# Nanobody Recognition of the TrbM Protein: A Case Study in Side-Chain Swaps

The target was TrbM from Halomonadaceae, possibly a single domain of the full protein; the binder was a nanobody of 121 residues. Both the structures and the outcomes described here were computed, and none of them was measured at the bench.

Target sequence: MRFFILIAGLFAAPFAMGQDLPRYDPEAYCQADTDSNSLYNLCIDDEQHYYDALRQRWSDVPADIKRYCIDDNQAGTGRPSYSMLELCISDEVDAAENESSFSFD
Starting nanobody sequence: DVQLQESGGGSVQAGGSLTLSCTASGLVFRIFLMGWYRQAPGKERELIATISSGGYTYYKDSVQGRFIITRDNTGDNTKSTVTLQMNRLKPEDTAVYYCNTRRYSTGEQTWGQGTRVTVSS

Co-folded model of the target and the binder:
């Protein structure tokens, strides 16, 4: 009987809100492929840019989209990255807002 | 597969300007660096300018302040266009200029066929 009972009223209960923003390793991601300090820095700057964007919007992302994009990013052939996570999140949110439909008319 | 379409180049007198353009298609633009290398006769190919998907730039010292690289990721989700505005051109800028894409995680590169730039004194 944890304190879950009462603070929850906890409003959409935190545990139903989906996963936390994952902690990746951008230094390992960016180091895997470059011999150049300048190119490494550009990769790191992009990862910071996309991490900051994800941090600002994360609480507004639906839990099923969070789960899908985190799993998709981890199933890839390389190290996970904030660049690819942000892409997935943006595409899935946009698709959810612009649902397609099919008809046999 | 990444495909590159280059345009621009030509001949100009010292002090003039030229614009090079490169459109890369078939990439996930968020994970690629795009930029320009050049190779002058008898010299090794050198990186002169690079721009990330987020708009971060690198310039070789010899072109800093004269060359401007920009990147447009609009349009198709799998296309990106980079533009190199070359100002106050010098005879030393005479070279073949190559568009380049580099994937962040693997370092895998794709090269354009090259665009000749000639700067006469």
């Amino acid at each position: 009987m944890r304190f879950f009972i009462l603070i929850a009223g906890l409003f959409a209960a935190p545990f139903a809100m989906g996963q936390d923003l994952p902690r990746y390793d951008p230094e390992a991601y960016c180091q895997a492929d470059t011999d150049s300090n300048s190119l490494y820095n550009l990769c790191i700057d992009d990862e910071q840019h996309y991490y900051d964007a994800l941090r600002q919007r994360w609480s507004d992302v639906p839990a099923d989209i969070k789960r899908y994009c985190i799993d998709d990013n981890q199933a890839g052939t390389g190290r996970p990255s904030y660049s690819m996570l942000e892409l997935c999140i943006s595409d899935e949110v946009d698709a959810a807002e612009n649902e397609s439909s099919f008809s046999f008319d | 597969d990444v495909q590159l379409q280059e345009s621009g180049g030509g001949s100009v007198q010292a002090g003039g300007s030229l614009t090079l353009s490169c459109t890369a298609s078939g990439l996930v633009f968020r994970i690629f660096l795009m930029g320009w290398y050049r190779q002058a006769p008898g010299k090794e190919r050198e990186l002169i300018a690079t721009i990330s998907s987020g708009g971060y730039t690198y310039y070789k010292d010899s072109v800093q302040g004269r060359f401007i690289i920009t990147r447009d990721n609009t349009g198709d989700n799998t296309k990106s266009t980079v533009t190199l505005q070359m100002n106050r051109l010098k005879p030393e800028d005479t070279a073949v200029y190559y568009c380049n894409t580099r994937r962040y995680s693997t370092g895998e590169q794709t090269w354009g066929q090259g665009t000749r730039v000639t700067v006469s004194s």

The starting design was modelled against a largely helical, acid-rich face of the target. From CDR1, Val28 and Ile31 rested on target Met84, Leu33 reached target Leu39 and Leu42, and Arg30 formed a salt bridge with target Glu86. In CDR2, Ser52, Ser53 and Gly54 hydrogen-bonded around target Asp46, while Tyr56 lay on target Asp45 and His49, and Tyr58 on target Ser38. CDR3 added Arg102 against target Leu39, and Tyr104 against target Tyr29, Cys43 and Asp46. Each candidate below was compared with the current lead, the best design up to that point.

1. The first candidate combined p.Gly54Pro in CDR2 with p.Arg103Ile in CDR3. Gly54 hydrogen-bonded through its backbone to target Asp46; Arg103 had no steady partner on the target. The pair was predicted to be strongly deleterious, and the starting design remained the current lead. No trustworthy placement emerged, so there were no new contacts to read. One possible reason is that proline adds bulk where glycine had none, although the pairing leaves the blame unassigned.

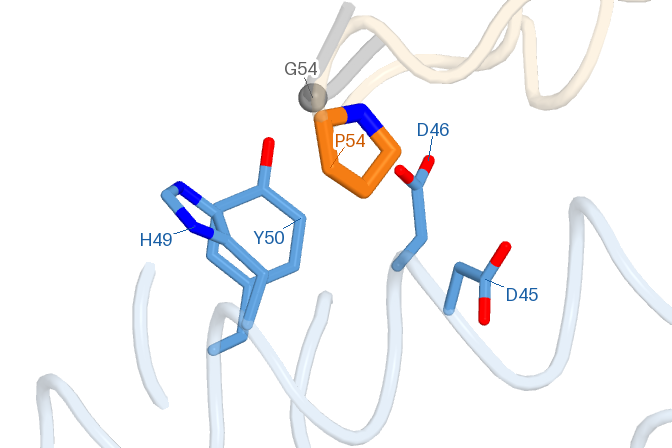
The swap p.Gly54Pro laid onto the starting design's pose, with the old side chain in gray, the new one in orange and target residues Asp45, Asp46, His49 and Tyr50 in blue. These views use one predicted model apiece and draw its polar contacts as dashes; the text follows the consensus of the predictions, so the two can differ.

2. Next came p.Ser53Arg in CDR2 with p.Thr106Arg in CDR3. Ser53 hydrogen-bonded to target Asp46 through backbone and side chain, and to target Tyr50 through its side chain; Thr106 only grazed target Asp33. This candidate ranked better and became the current lead, carrying both swaps forward. Arg53 now lay on target Tyr50 and Leu87, formed a salt bridge with target Glu86 and hydrogen-bonded to the backbone of target Ser83. Arg106 hydrogen-bonded to target Thr77, and its backbone to target Asp33. Positive charge facing an acidic surface probably helped, but the two arginines were not separated.

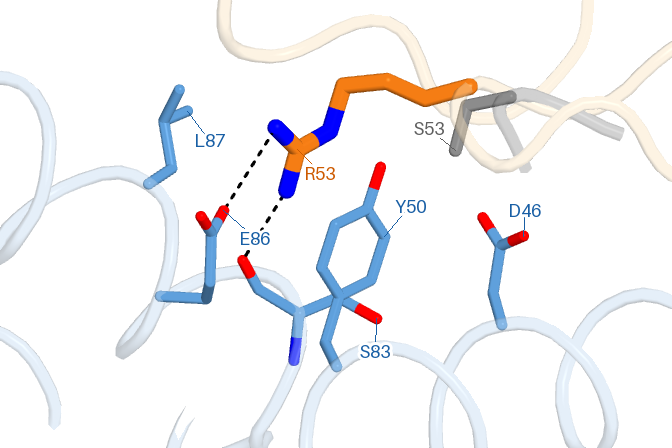
The swap p.Ser53Arg near target residues Asp46, Tyr50, Ser83, Glu86 and Leu87.

3. A single swap, p.Arg53Phe, then replaced the arginine that touched target Tyr50 and Leu87, paired with target Glu86 and hydrogen-bonded to the backbone of target Ser83. By the score, the candidate was far inferior, and Arg53 stayed. The phenylalanine version gave no dependable pose. Phenylalanine can offer an aromatic surface but no charge for Glu86, which is the likeliest explanation.

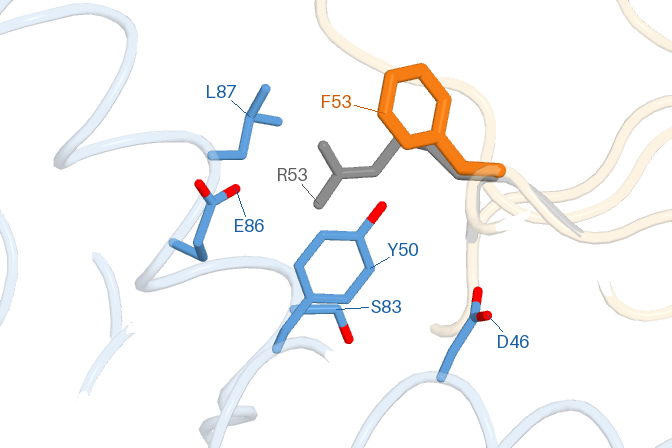
The swap p.Arg53Phe near target residues Asp46, Tyr50, Ser83, Glu86 and Leu87.

4. The fourth candidate paired p.Ser52Gly in CDR2 with p.Tyr104Phe in CDR3. Both original residues hydrogen-bonded to target Asp46, and Tyr104 also lay against target Ser83 and Met84. The modelled interface deteriorated severely, so neither swap was kept. The binder could not be placed with confidence. Each swap removes a hydroxyl group, and losing both polar links to Asp46 may explain the result; how much each contributed is unknown.

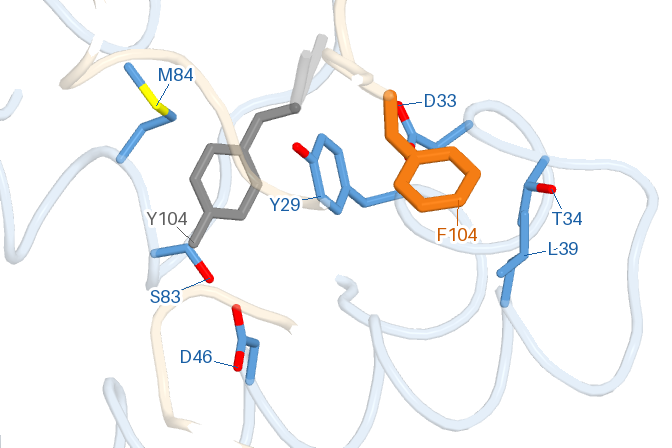
The swap p.Tyr104Phe laid onto the current lead's pose, near target residues Tyr29, Asp33, Thr34, Leu39, Asp46, Ser83 and Met84.

5. Here p.Tyr56Glu in CDR2 was joined by p.Ser105Ile in CDR3. Tyr56 lay across target Asp45 and His49, while Ser105 made slight contact with target Tyr29 and Asp33. The combination was predicted to destabilize the complex greatly, and the current lead was unchanged. Its position on the target was left unresolved. Glutamate lacks tyrosine's aromatic ring and brings negative charge close to target aspartates, a plausible cause, though Ser105Ile may have contributed.

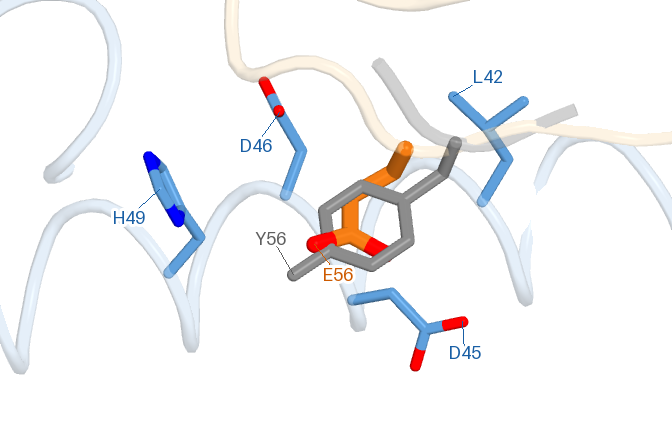
The swap p.Tyr56Glu near target residues Leu42, Asp45, Asp46 and His49.

6. Position 56 was varied again, with p.Tyr56Lys alongside p.Ser52His, both in CDR2. Tyr56 still covered target Asp45 and His49, and Ser52 hydrogen-bonded to target Asp46. Much worse was the verdict, and both original residues were retained. Again no reliable arrangement was found. Lysine's charge should suit the nearby aspartates, so loss of the aromatic ring may matter more, while histidine is bulkier than serine; the pair cannot tell these apart.

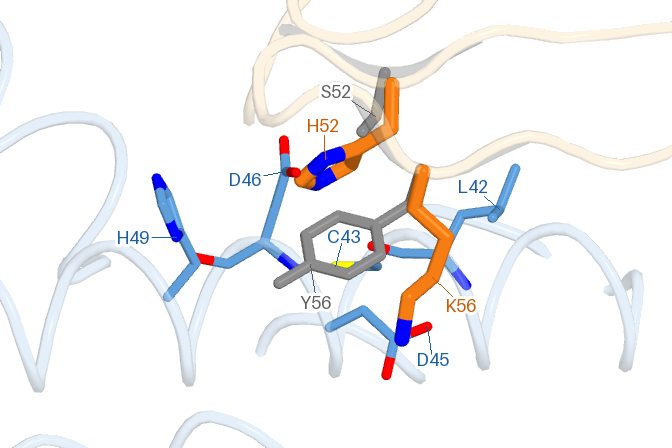
The swaps p.Tyr56Lys and p.Ser52His laid onto the current lead's pose, near target residues Leu42, Cys43, Asp45, Asp46 and His49.

7. In p.Tyr58His, a lone CDR2 swap, the tyrosine in question rested on target Ser38. This candidate was predicted to be strongly deleterious, and Tyr58 was kept. The model offered no pose worth trusting. Histidine has a smaller, more polar ring, which may cover this edge less well, but one modest contact hardly accounts for so large a drop.

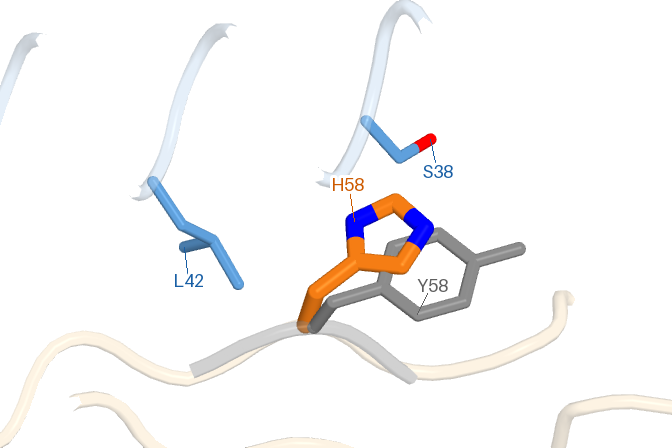
The swap p.Tyr58His laid onto the current lead's pose, near target residues Ser38 and Leu42.

8. Two swaps followed together: p.Tyr56Phe in CDR2 and p.Gly107Leu in CDR3. Tyr56 lay on target Asp45 and His49; Gly107 hydrogen-bonded through its backbone to target Asp33. The candidate was superior by the score, and both swaps entered the current lead. Phe56 kept its predecessor's contacts and also touched target Asp46, while Leu107 packed against target Asp33 and Thr34. Phenylalanine preserves the aromatic ring and leucine adds surface that glycine lacks, so either could have helped.

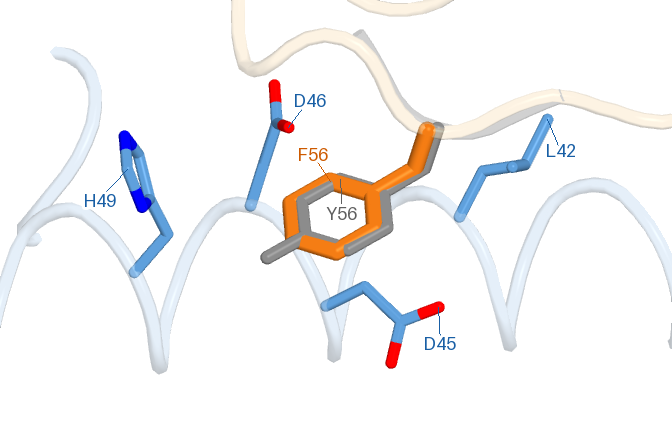
The swap p.Tyr56Phe near target residues Leu42, Asp45, Asp46 and His49.

9. The ninth candidate joined p.Arg30Gln in CDR1 to p.Phe56Trp in CDR2. By this stage Arg30 lay against target Leu87, and Phe56 covered target Asp45, Asp46 and His49. The complex was predicted to be heavily destabilized, leaving the current lead in place. No credible pose was returned. Tryptophan is aromatic but larger than phenylalanine and may have been too big for the space; equally, the loss of Arg30 could be responsible.

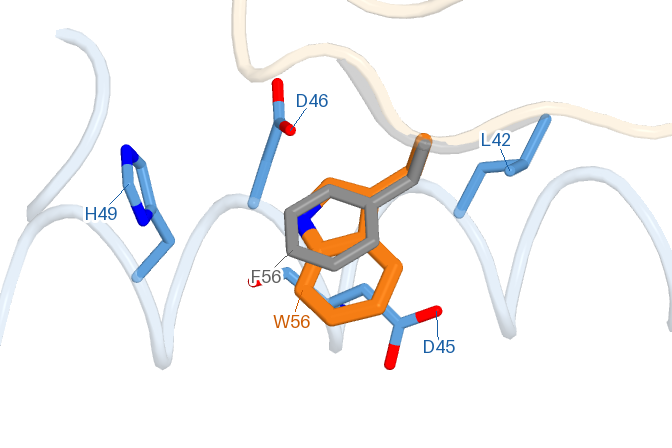
The swap p.Phe56Trp laid onto the current lead's pose, near target residues Leu42, Asp45, Asp46 and His49.

10. One CDR1 swap, p.Phe29Lys, was tried alone. Phe29 packed against target Leu87, with target Asp91 nearby. It was predicted to be beneficial, and Lys29 joined the current lead. The lysine still touched Leu87 and added a salt bridge with Asp91. Because nothing else changed, the gain belongs to this swap, and the attraction between opposite charges is its likely source.

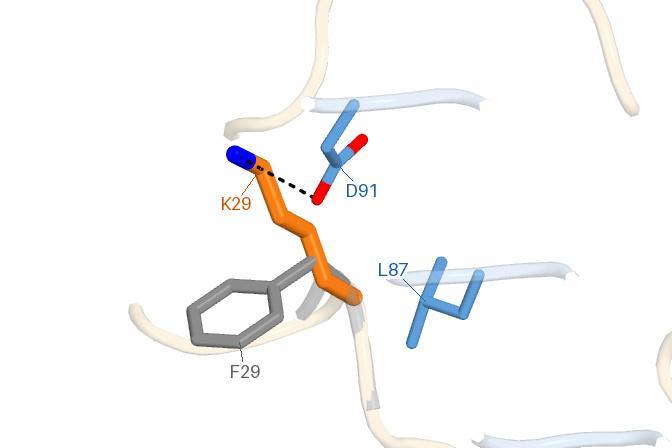
The swap p.Phe29Lys near target residues Leu87 and Asp91.

11. Position 103 in CDR3 returned with p.Arg103Glu, a full reversal of charge. The arginine had no steady contact with the target. The prediction was neutral, and the current lead kept Arg103. Glutamate made no lasting contact either, which fits a side chain that plays little direct part in binding.

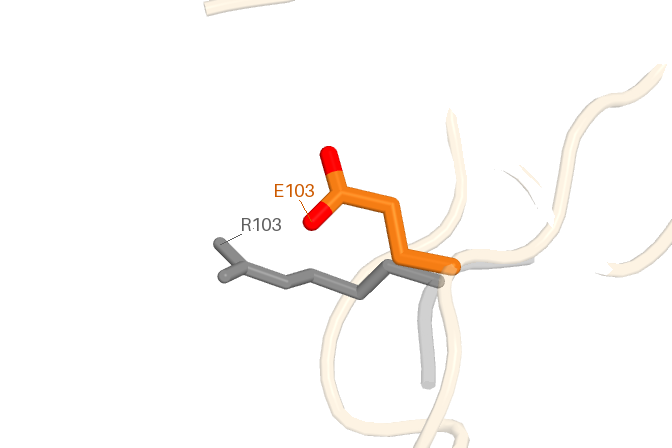
The swap p.Arg103Glu, with no target residue close enough to be drawn.

12. The same p.Arg103Glu was then combined with p.Glu108Arg, also in CDR3. Neither original residue touched the target steadily. Rank barely moved, a neutral result, and neither swap was adopted. Both new side chains also lacked steady target contacts, so even exchanging their charges appears to matter little here.

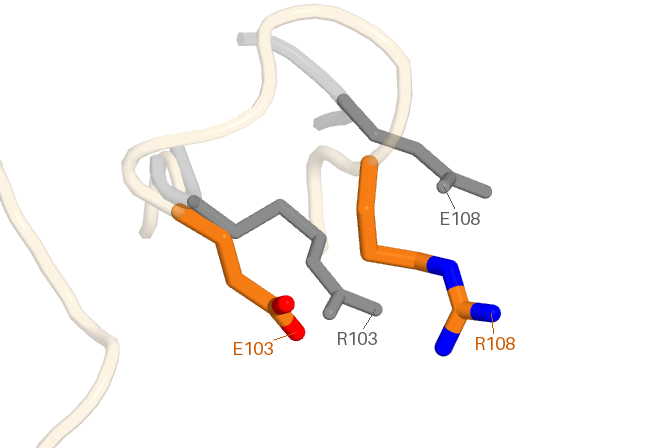
The swaps p.Arg103Glu and p.Glu108Arg, with no target residue close enough to be drawn.

13. In this candidate p.Phe32His in CDR1 accompanied p.Arg102Phe in CDR3. Phe32 packed against target Leu42, Cys43 and Asp46; Arg102 lay on target Leu39. The result was far inferior, and both original residues stayed. His32 now touched target Met84 instead, and Phe102 just grazed target Asp33. The unchanged Tyr104 left target Ser83 and Met84 for Asp33 and Cys43. Exchanging Phe32 for a more polar ring may have weakened the packing, but Arg102Phe may share the blame.

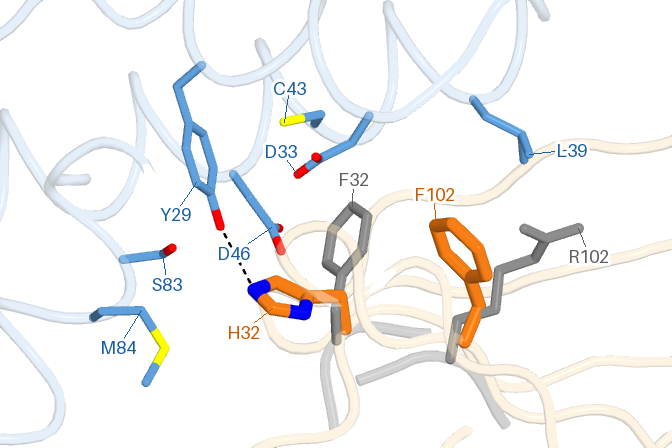
The swaps p.Phe32His and p.Arg102Phe near target residues Tyr29, Asp33, Leu39, Cys43, Asp46, Ser83 and Met84.

14. Next, p.Phe56His in CDR2 was paired with p.Arg102Tyr in CDR3. Phe56 covered target Asp45, Asp46 and His49, and Arg102 rested on target Leu39. This candidate ranked worse, though not drastically so, and was set aside. His56 still packed on Asp45 and His49 and gained a hydrogen bond to Asp46, while Tyr102 kept the Leu39 contact. These contacts do not explain the decline.

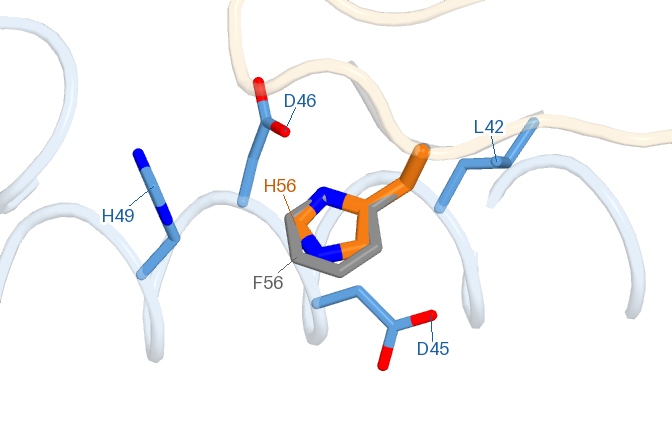
The swap p.Phe56His near target residues Leu42, Asp45, Asp46 and His49.

15. The fifteenth candidate carried p.Gly54Leu in CDR2 and p.Tyr104Lys in CDR3. Gly54 hydrogen-bonded through its backbone to target Asp46 and Tyr50; Tyr104 packed against target Ser83 and Met84. The modelled interface worsened sharply, and the current lead stood. No convincing pose remained. Leucine adds bulk at a glycine position and lysine removes an aromatic ring; either change could be at fault.

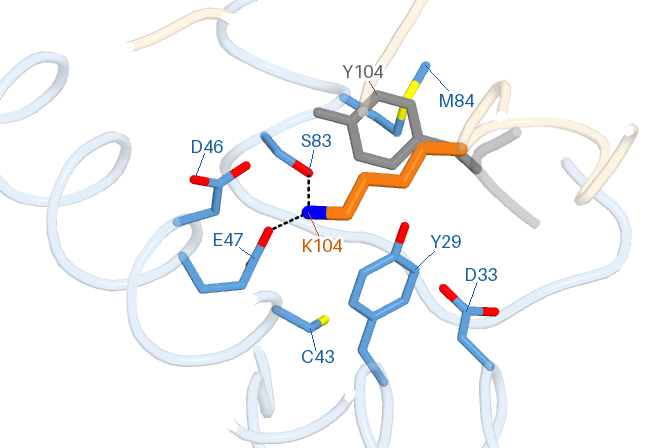
The swap p.Tyr104Lys near target residues Tyr29, Asp33, Cys43, Asp46, Glu47, Ser83 and Met84.

16. Finally, p.Ser52Asn in CDR2 was combined with p.Tyr104Met in CDR3. Ser52 hydrogen-bonded to target Asp46, and Tyr104 lay on target Ser83 and Met84. The pair was predicted to be strongly deleterious and was not carried forward. The binding mode could not be pinned down. Asparagine is polar but larger than serine, and methionine lacks both ring and hydroxyl; the separate effects remain unknown.

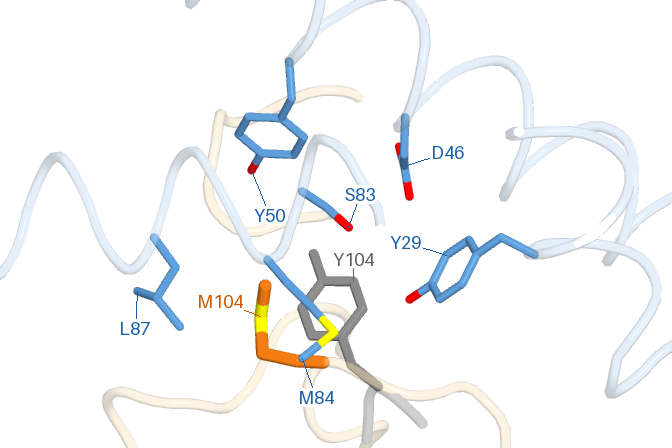
The swap p.Tyr104Met near target residues Tyr29, Asp46, Tyr50, Ser83, Met84 and Leu87.

The best design overall was therefore the lead set by the tenth candidate, which carried Lys29, Arg53, Phe56, Arg106 and Leu107. It ranked far better than the starting design, with a confidently modelled interface.

Final nanobody sequence: DVQLQESGGGSVQAGGSLTLSCTASGLVKRIFLMGWYRQAPGKERELIATISRGGFTYYKDSVQGRFIITRDNTGDNTKSTVTLQMNRLKPEDTAVYYCNTRRYSRLEQTWGQGTRVTVSS

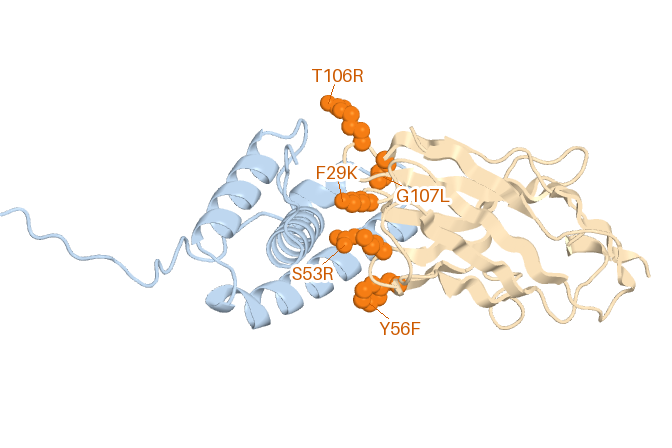
The whole final complex, with the target in pale blue, the binder in pale orange and the changed side chains Lys29, Arg53, Phe56, Arg106 and Leu107 as orange spheres.

What does this target want from a binder? The predictions favor positive charge placed opposite its acids. Lysine at position 29, facing target Asp91, has the clearest support, since it was tested alone. Arginine at 53, facing target Glu86, is also well supported: replacing it with phenylalanine, by itself, was severely damaging.

Position 56 appears to want an aromatic side chain of moderate size over target Asp45 and His49. Phenylalanine is favored, whereas glutamate, lysine, tryptophan and histidine all fared worse, each alongside another swap. Tyrosine is favored at 58, where histidine failed on its own. Tyrosine also looks best at 104, with phenylalanine, lysine and methionine all failing there, though only in pairs.

Small residues seem right at the center of CDR2: serine at 52, hydrogen-bonded to target Asp46, and glycine at 54, bonding through its backbone. Every replacement tried at either position came with a large loss, but never alone, so caution is due. The same doubt covers keeping Phe32 against target Leu42 and Arg102 against target Leu39. Arginine at 106 and leucine at 107 came in with favorable pairs, and their own value is unproven. Position 103 tolerates a reversal of charge, so effort is better spent elsewhere. Above all, the predictions advise against giving up the charge at 53, the tyrosine at 58 or the aromatic ring at 56.